# Nanobody substitutions against a tetratricopeptide repeat protein

The target is a tetratricopeptide repeat-containing protein from Cyanophyceae.

Target sequence, possibly a single domain: DAEPLYIQALEMTKRLLGDEHPSVATSLNNLAALYDSQGRYSEAEPLYIQALTMRKHFLGDEHPSVATSLNNLAELYRSQGRYSDAEPLYIQSLDMIKRLLGDKHPAVATCLNNLALLYDSQGRYSEAEPLYIQALTM

Starting nanobody, numbered sequentially along the chain: QVQLQESGGGLVQAGGSLRLSCAASGSISSFNFMGWYRQAPGKQRELVAVIDPGSTYYADSVKGRFTISRDNAKNTVYLQMDSLRPEDTAVYYCNAMKFGRRWSDYWGQGTQVTVSS

Computed backbone of the complex, before any changes:
């Protein structure tokens, strides 16, 4: 069972490095992702939000780890059918990755696929298709 | 779970060189993105260099002086730092990221680099 190991890692990181260390945000994100993958959305959401808040505070608003938090929170919302909550977060993550790593970076393709899936999930196929095609041709 | 461990930091005179190593406890070939960040006292952690399978990126402040590389067989990423300056003094952190439907990132514990005049 992976959950006890993630909780132990979070507690050890806090004890060794302090509650406000960037590695604590990583541990929170990883625990949230475990809960998310188990369909435990109400348990995942506050951990993702806490990780996002911490990362913005310690790493700045423009950082790949912030984009990670935005993507994961968006995916959590998409999985629940909360499409209007997910869309701006996917867009923010995509735009941030482009600014930080460049328009041609492979992570951009992943962002485009995830945004396309959001539209696809809503039956918005005309909006999804060009994004999928763009990701494929990168 | 992958663990990252940095090494190679230390005290060096301005103009000198250091090579940092980041050893992973597992295969690094599964990561889409690996990089080095640094944090000076009282400042936010800033990106230094990134490597992915097809490209590298460097912050403007280190371009031409630092070189990032990876050795997948040794599960290790390196940062060669040449022409060091006192403003390069910081804790240097290794980072690895996996992109997909859900993203994950991992950080090392950091290694201190001190550049004296």
């Amino acid at each position: 069972d992976a959950e006890p190991l993630y909780i132990q890692a979070l507690e050890m990181t806090k004890r060794l490095l302090g509650d406000e260390h960037p590695s604590v945000a990583t541990s929170l994100n990883n625990l949230a992702a475990l809960y998310d993958s188990q369909g435990r959305y109400s348990e995942a959401e506050p951990l993702y939000i806490q990780a996002l808040t911490m990362r913005k505070h310690f790493l700045g608003d423009e950082h790949p780890s912030v984009a990670t938090s935005l993507n994961n929170l968006a995916e959590l919302y998409r999985s629940q059918g909360r499409y209007s909550d997910a869309e701006p977060l996917y867009i923010q993550s995509l735009d941030m990755i482009k600014r930080l790593l460049g328009d041609k970076h492979p992570a951009v393709a992943t962002c485009l696929n995830n945004l396309a899936l959001l539209y696809d999930s809503q039956g918005r196929y005309s909006e999804a298709e060009p994004l999928y095609i763009q990701a494929l041709t990168m | 779970q992958v663990q990252l461990q940095e090494s190679g930091g230390g005290l060096v005179q301005a103009g000198g060189s250091l090579r940092l190593s980041c050893a992973a406890s597992g295969s690094i070939s599964s990561f889409n993105f690996m990089g080095w960040y640094r944090q000076a006292p009282g400042k936010q952690r800033e990106l230094v260099a990134v490597i992915d399978p097809g490209s590298t990126y460097y912050a403007d402040s280190v371009k031409g002086r630092f070189t990032i590389s990876r050795d997948n067989a040794k599960n290790t990423v390196y940062l060669q730092m040449d022409s060091l300056r006192p403003e390069d003094t910081a804790v240097y952190y290794c980072n690895a990221m996996k992109f997909g439907r859900r993203w994950s990132d991992y950080w090392g514990q950091g290694t201190q680099v001190t550049v004296s005049s």

None of these binders has been made or assayed, and all structures and effects on binding are predictions.

## Aspartate 52 to phenylalanine

This CDR2 substitution is predicted to impair binding. The binder's Asp52 hydrogen-bonds to His105 in a target loop, and the variant cannot be placed reliably on the target. Phenylalanine is bulkier and cannot form that bond, either of which may explain the loss. The starting nanobody remains the parent sequence.

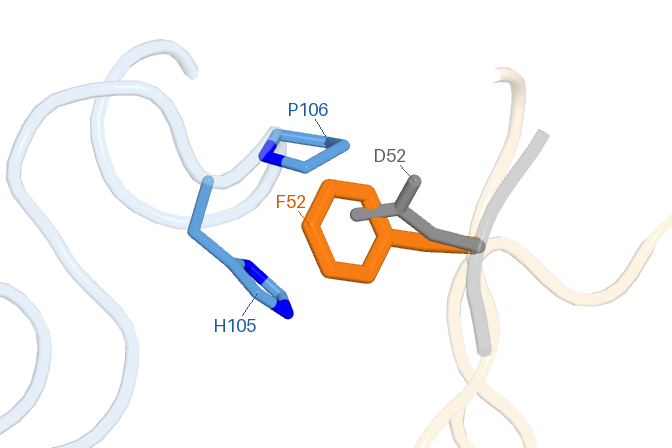
Aspartate 52 to phenylalanine beside target His105 and Pro106, with the old side chain gray, the new one orange and target residues blue. In every panel, a dashed line is a polar contact in that particular model; the discussion ignores those that don't recur across predictions.

## Tyrosine 57 to asparagine, arginine 102 to lysine, aspartate 105 to tyrosine

Predicted binding is reduced, and the design is set aside. In the parent sequence, Tyr57 of CDR2 has no stable contact. In CDR3, Arg102 forms a salt bridge with target Asp36, while Asp105 forms one with target Arg55 and hydrogen-bonds to target Ser65. Lysine keeps its position's charge but tyrosine does not, making the Arg55 pairing a plausible casualty, although the new binding arrangement is uncertain.

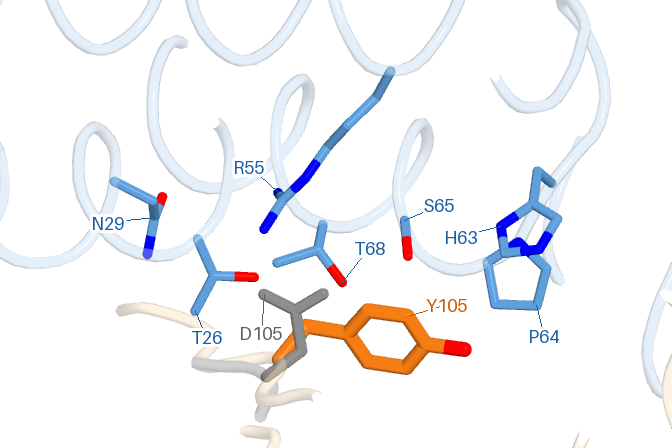
Aspartate 105 to tyrosine, with target Thr26, Arg55 and Ser65.

## Glycine 54 to glutamate

Predicted binding is essentially unchanged. Neither side chain makes a lasting contact from this CDR2 position, so the added charge appears to have no partner. The parent sequence is retained.

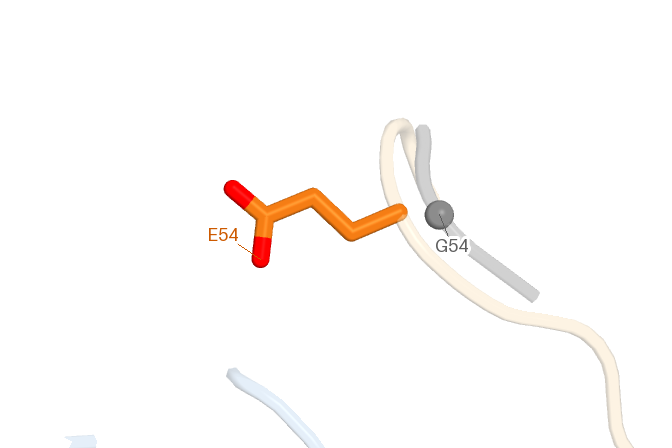
Glycine 54 to glutamate, with no target residue near enough to draw.

## Aspartate 105 to glutamate

By the model, this design is about as likely to bind as the parent sequence, which stays in place. Glutamate preserves the salt bridge with target Arg55 and the hydrogen bond to target Ser65, and also rests against that serine. The site evidently accommodates a longer acidic side chain.

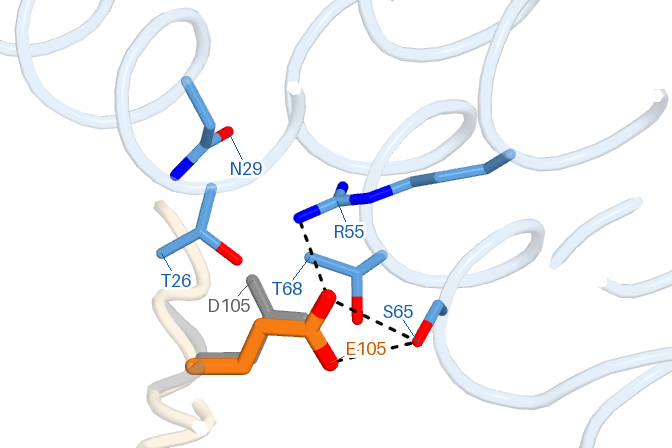
Aspartate 105 to glutamate, with target Arg55, Ser65 and Thr68.

## Tyrosine 106 to histidine

The substitution has little predicted effect and is not kept. Both rings only graze target Thr26 and Asn30, suggesting that this CDR3 position is peripheral. The binder's Trp103 gains a backbone hydrogen bond to target Asn29, without an evident benefit.

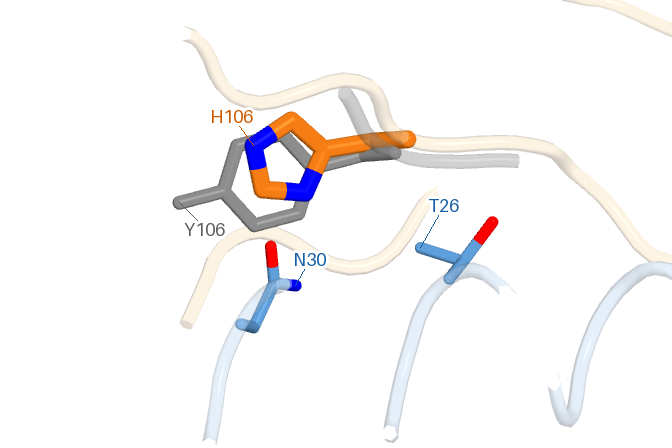
Tyrosine 106 to histidine, beside target Thr26 and Asn30.

## Arginine 102 to leucine, tryptophan 103 to serine, aspartate 105 to histidine

Predicted binding is greatly reduced, and the design is dropped. In the parent sequence, Trp103 of CDR3 lies against target Ala67, Thr68, Asn71, Ile97 and Cys111, a surface that serine is too small to cover. The flanking substitutions remove the charges that pair with target Asp36 and Arg55. No dependable complex emerges, and these losses cannot be separated.

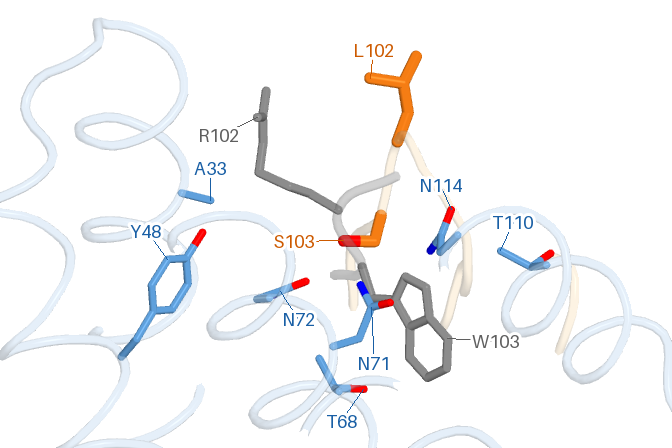
Tryptophan 103 to serine and arginine 102 to leucine, overlaid on the earlier design's pose, with target Tyr48, Thr68, Asn71 and Asn72.

## Phenylalanine 33 to tryptophan, arginine 102 to histidine, tyrosine 106 to tryptophan

Together these leave predicted binding about the same, so the parent sequence stands. In CDR1, Trp33 keeps the contact with target Leu101 and also reaches target Pro64. His102 trades the salt bridge with target Asp36 for a hydrogen bond, and touches target Ala33 in place of Glu75. Trp106 merely brushes target Thr26. The Asp36 salt bridge therefore seems replaceable.

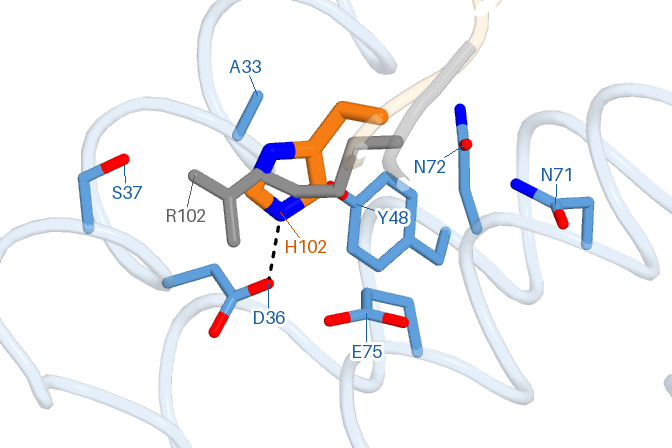
Arginine 102 to histidine, with target Ala33, Asp36 and Glu75.

## Aspartate 52 to tyrosine, arginine 101 to aspartate, aspartate 105 to asparagine

This design is far less likely to bind, by the model, and is discarded. The original Arg101 in CDR3 lies against target Glu75 and Leu117, near target Arg78. Aspartate there could be repelled by Glu75, while Tyr52 adds bulk beside target His105 and Asn105 lacks the charge to pair with target Arg55. With no trustworthy model of the complex, each explanation is tentative.

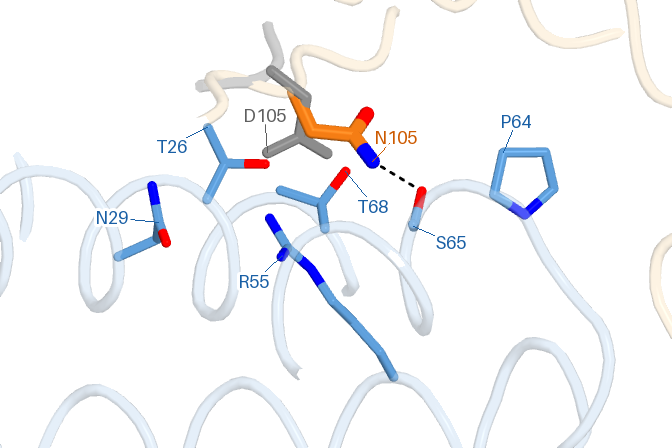
Aspartate 105 to asparagine, with target Thr26, Arg55 and Ser65.

## Arginine 101 to lysine, arginine 102 to tyrosine, aspartate 105 to asparagine

These CDR3 substitutions are predicted to impair binding and are not adopted. Lys101 conserves charge, but Tyr102 and Asn105 cannot reproduce the salt bridges to target Asp36 and Arg55. The binder's placement is unresolved. Neutralizing position 105 is again associated with a loss, though it has not been tested alone.

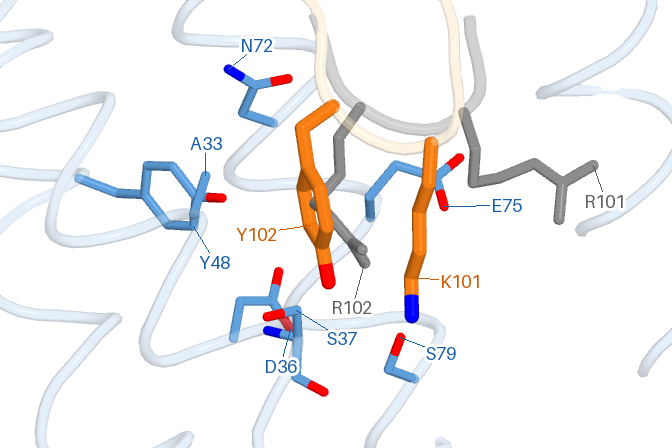
Arginine 102 to tyrosine and arginine 101 to lysine, with target Asp36, Tyr48 and Glu75.

## Arginine 102 to serine

Predicted binding holds roughly level, and the parent sequence is kept. Ser102 hydrogen-bonds to target Tyr48, while the binder's Arg101 takes over the salt bridge with target Asp36. In doing so, Arg101 leaves target Glu75 and Asn71, and the binder's Gly100 loses its backbone hydrogen bond to target Asn114. The loop appears to compensate by rearranging.

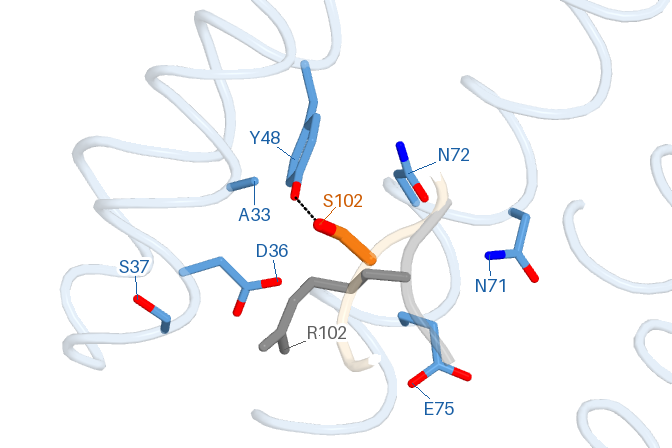
Arginine 102 to serine, with target Asp36, Tyr48 and Glu75.

## Methionine 97 to tyrosine

The model shows no appreciable change in binding, and the substitution is not carried forward. Like methionine, Tyr97 in CDR3 sits against target Pro64. It also packs against target Ser65 and hydrogen-bonds to its side chain and backbone. New hydrogen bonds often just replace bonds to water, which may be why these bring no gain.

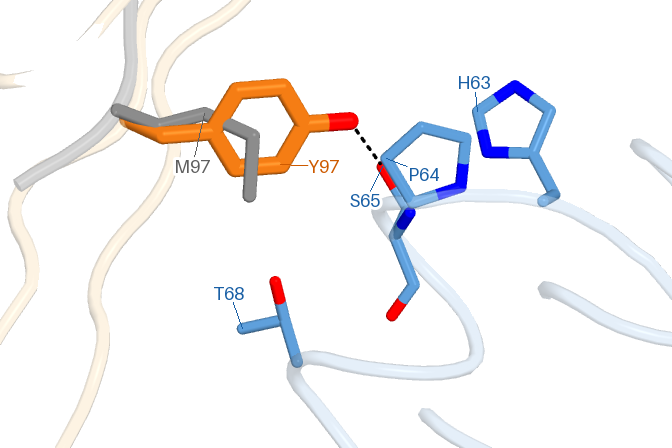
Methionine 97 to tyrosine, with target His63, Pro64 and Ser65.

## Aspartate 52 to glutamate, phenylalanine 99 to tyrosine, glycine 100 to proline

The combination reduces predicted binding and is rejected. In the parent sequence, Phe99 of CDR3 covers target Ala107 and Thr110, and the Gly100 backbone bonds to target Asn114. Proline restricts the backbone and lacks an amide hydrogen, so it could distort this segment. Glu52 may also be too long for the bond to target His105. The modelled complex is too uncertain to distinguish these possibilities.

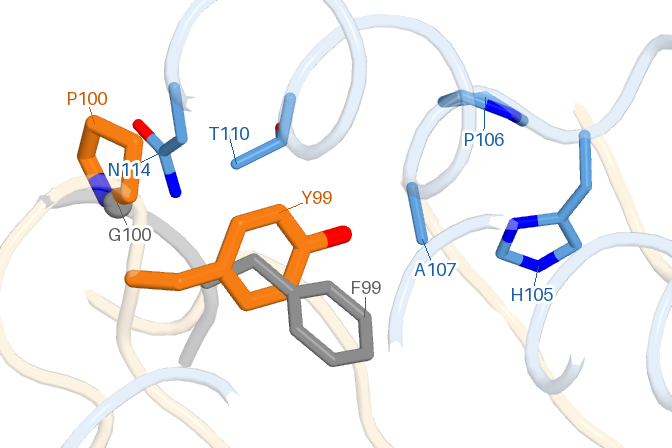
Phenylalanine 99 to tyrosine and glycine 100 to proline, with target Ala107, Thr110 and Asn114.

## Aspartate 52 to serine, arginine 101 to tyrosine, aspartate 105 to alanine

By the model, this design is less likely to bind, leaving the parent sequence unaltered. Ser52 could still hydrogen-bond to target His105, and Tyr101 would put a ring beside target Glu75. Ala105 can neither pair with target Arg55 nor bond to target Ser65 through its side chain. That loss fits the earlier pattern, but no reliable binding arrangement is available to confirm it.

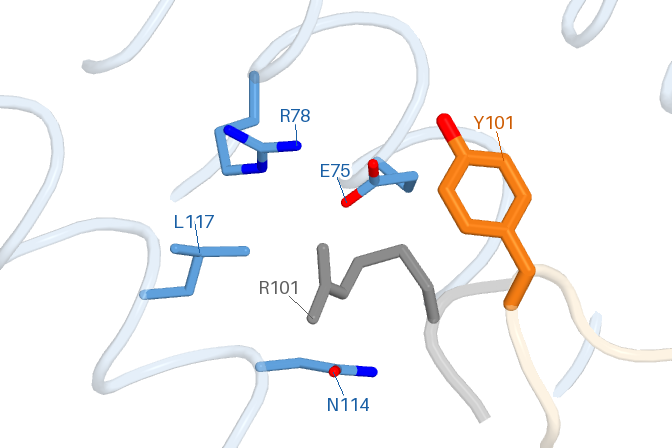
Arginine 101 to tyrosine, overlaid on the earlier design's pose, with target Glu75, Arg78 and Leu117.

## Phenylalanine 33 to methionine, tyrosine 57 to valine

Predicted binding is greatly improved, and this design becomes the parent sequence. Met33 maintains the contact with Leu101 on a target helix, and Val57 now packs against the same leucine, where tyrosine had no stable contact. A flexible methionine and a compact valine may enclose this nonpolar side chain better than the aromatic pair, although neither is tested alone. Elsewhere, the binder's Trp103 backbone and Asp105 gain hydrogen bonds to target Asn29 and Thr26, respectively.

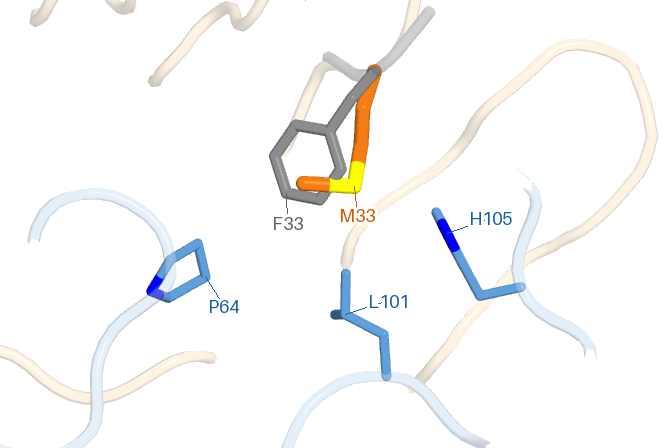
Phenylalanine 33 to methionine, with target Pro64, Leu101 and His105.

## Asparagine 95 to leucine, arginine 101 to leucine

Predicted binding is about equal to that of the new parent sequence, which is retained. At the base of CDR3, Leu95 gives up a marginal contact with target Ser65. The binder's Leu101 keeps the backbone bond to target Asn71 and the packing against Glu75, while removing a like charge near target Arg78. Contacts elsewhere shift in both directions. Position 101 apparently does not need a positive charge.

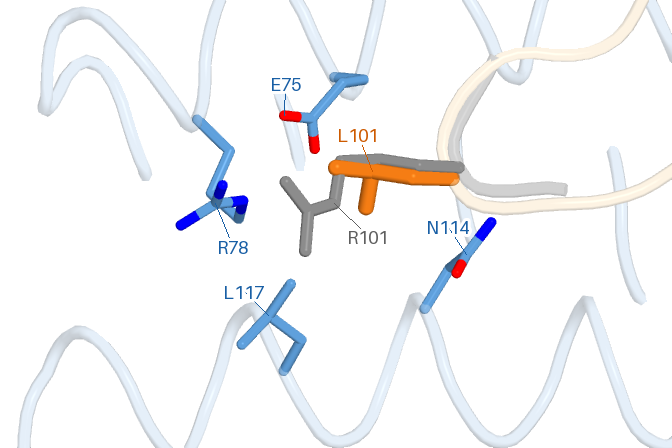
Arginine 101 to leucine, with target Glu75, Arg78 and Leu117.

## Valine 57 to threonine, tyrosine 106 to arginine

This pair is predicted to impair binding and is not kept. Threonine resembles valine in shape but is more polar, and it loses the contact with target Leu101. Arg106 gives up the tyrosine's packing against target Thr26 and only skims target Asn30. The binder's hydrogen bonds to target Asn29 and Thr26 also disappear, although Trp107 gains one to target Ser65. The result is consistent with a nonpolar preference at position 57, but either substitution could contribute.

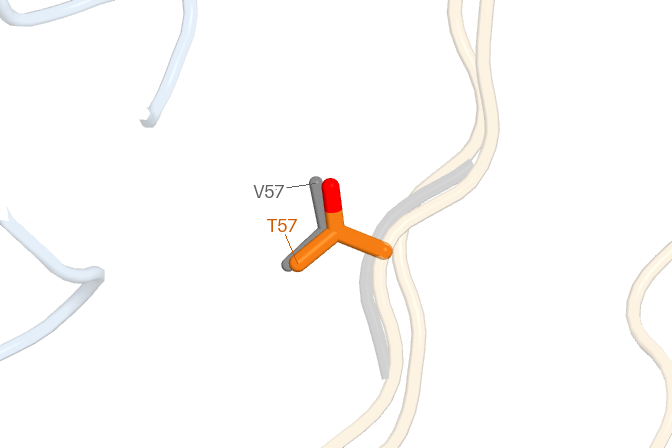
Valine 57 to threonine, with the old binder overlaid on the new pose and no target residue near enough to draw.

## Aspartate 105 to glutamate, with Met33 and Val57 present

Predicted binding is improved, making this design the parent sequence. Glu105 keeps the salt bridge with target Arg55 and the hydrogen bond to Ser65, and now packs against both, while giving up aspartate's bonds to target Thr26. The binder's Gln44 gains contact with target Phe58, whereas its Tyr106 and Trp107 lose packing against target Thr26 and Pro22. The longer side chain may fit better here. Since the same substitution was neutral earlier, its value appears to depend on the surrounding sequence.

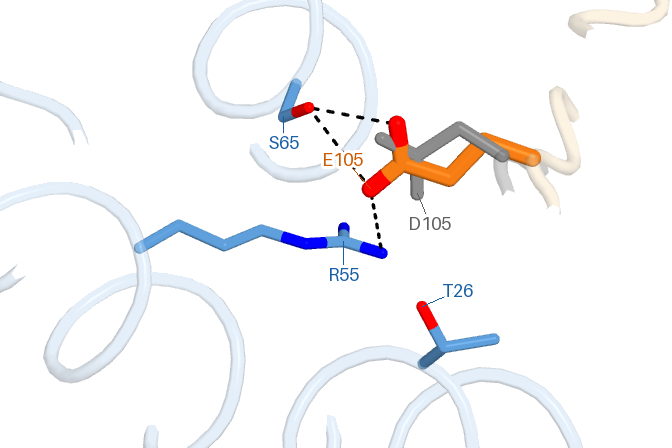
Aspartate 105 to glutamate, with target Thr26, Arg55 and Ser65.

## Aspartate 52 to serine, phenylalanine 99 to tyrosine, tyrosine 106 to aspartate

The design is more likely to bind, by the model, and all its substitutions are kept. Ser52 preserves the hydrogen bond to target His105 but no longer touches target Pro106. Tyr99 extends over both residues while still covering target Ala107 and Thr110. Asp106 makes no lasting contact, where tyrosine only grazed target Asn30. The broader packing of Tyr99 may explain the gain, though it is not isolated. Ser52 and Tyr99 each appeared in a poorer design, showing how a combination can mask a usable substitution.

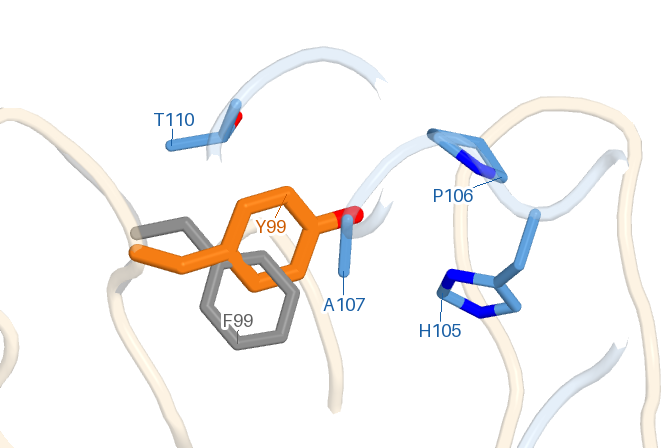
Phenylalanine 99 to tyrosine, with target His105, Pro106, Ala107 and Thr110.

## What the predictions favor for this target

The best design carries Met33, Ser52, Val57, Tyr99, Glu105 and Asp106. Its predicted binding is greatly improved over the start, and its interface is modelled with confidence.

Its sequence is: QVQLQESGGGLVQAGGSLRLSCAASGSISSFNMMGWYRQAPGKQRELVAVISPGSTVYADSVKGRFTISRDNAKNTVYLQMDSLRPEDTAVYYCNAMKYGRRWSEDWGQGTQVTVSS

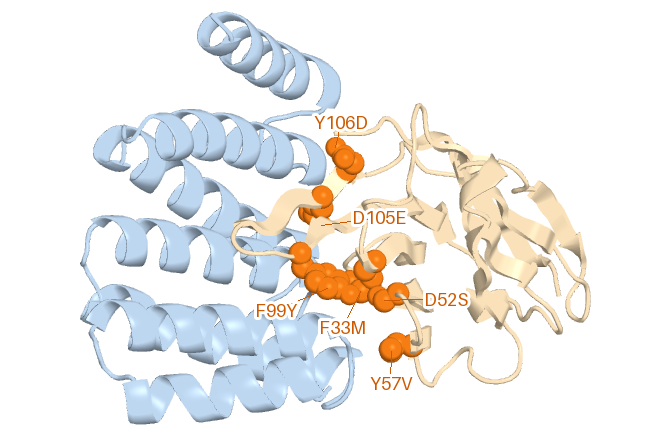
The whole final complex, with the target pale blue, the binder pale orange and side chains that differ from the start as orange spheres.

The predictions favor nonpolar side chains around target Leu101, supplied by binder Met33 and Val57. In CDR3, they favor an acid at position 105 for target Arg55 and Ser65, preferably glutamate once Met33 and Val57 are present. Trp103 covers target Thr68, Asn71, Ile97, Thr110 and Cys111 and is best conserved, although it was replaced only in combination. Around target His105, the preferred pairing is a small hydrogen-bonding residue at binder position 52 and an aromatic one at 99.

The binder's framework residues Tyr37, Gln39, Gln44, Arg45 and Trp107 contact target Pro22, His57 to Leu59, His63 and Pro64, but were never varied. Binder positions 54, 97, 101, 102 and 106 tolerate at least some substitutions.

The predictions argue against removing the charge at binder position 105, placing a bulky ring at 52, shrinking Trp103, introducing proline at 100 or making position 57 polar. Apart from phenylalanine at 52, these cautions rest on combined substitutions and are correspondingly less certain.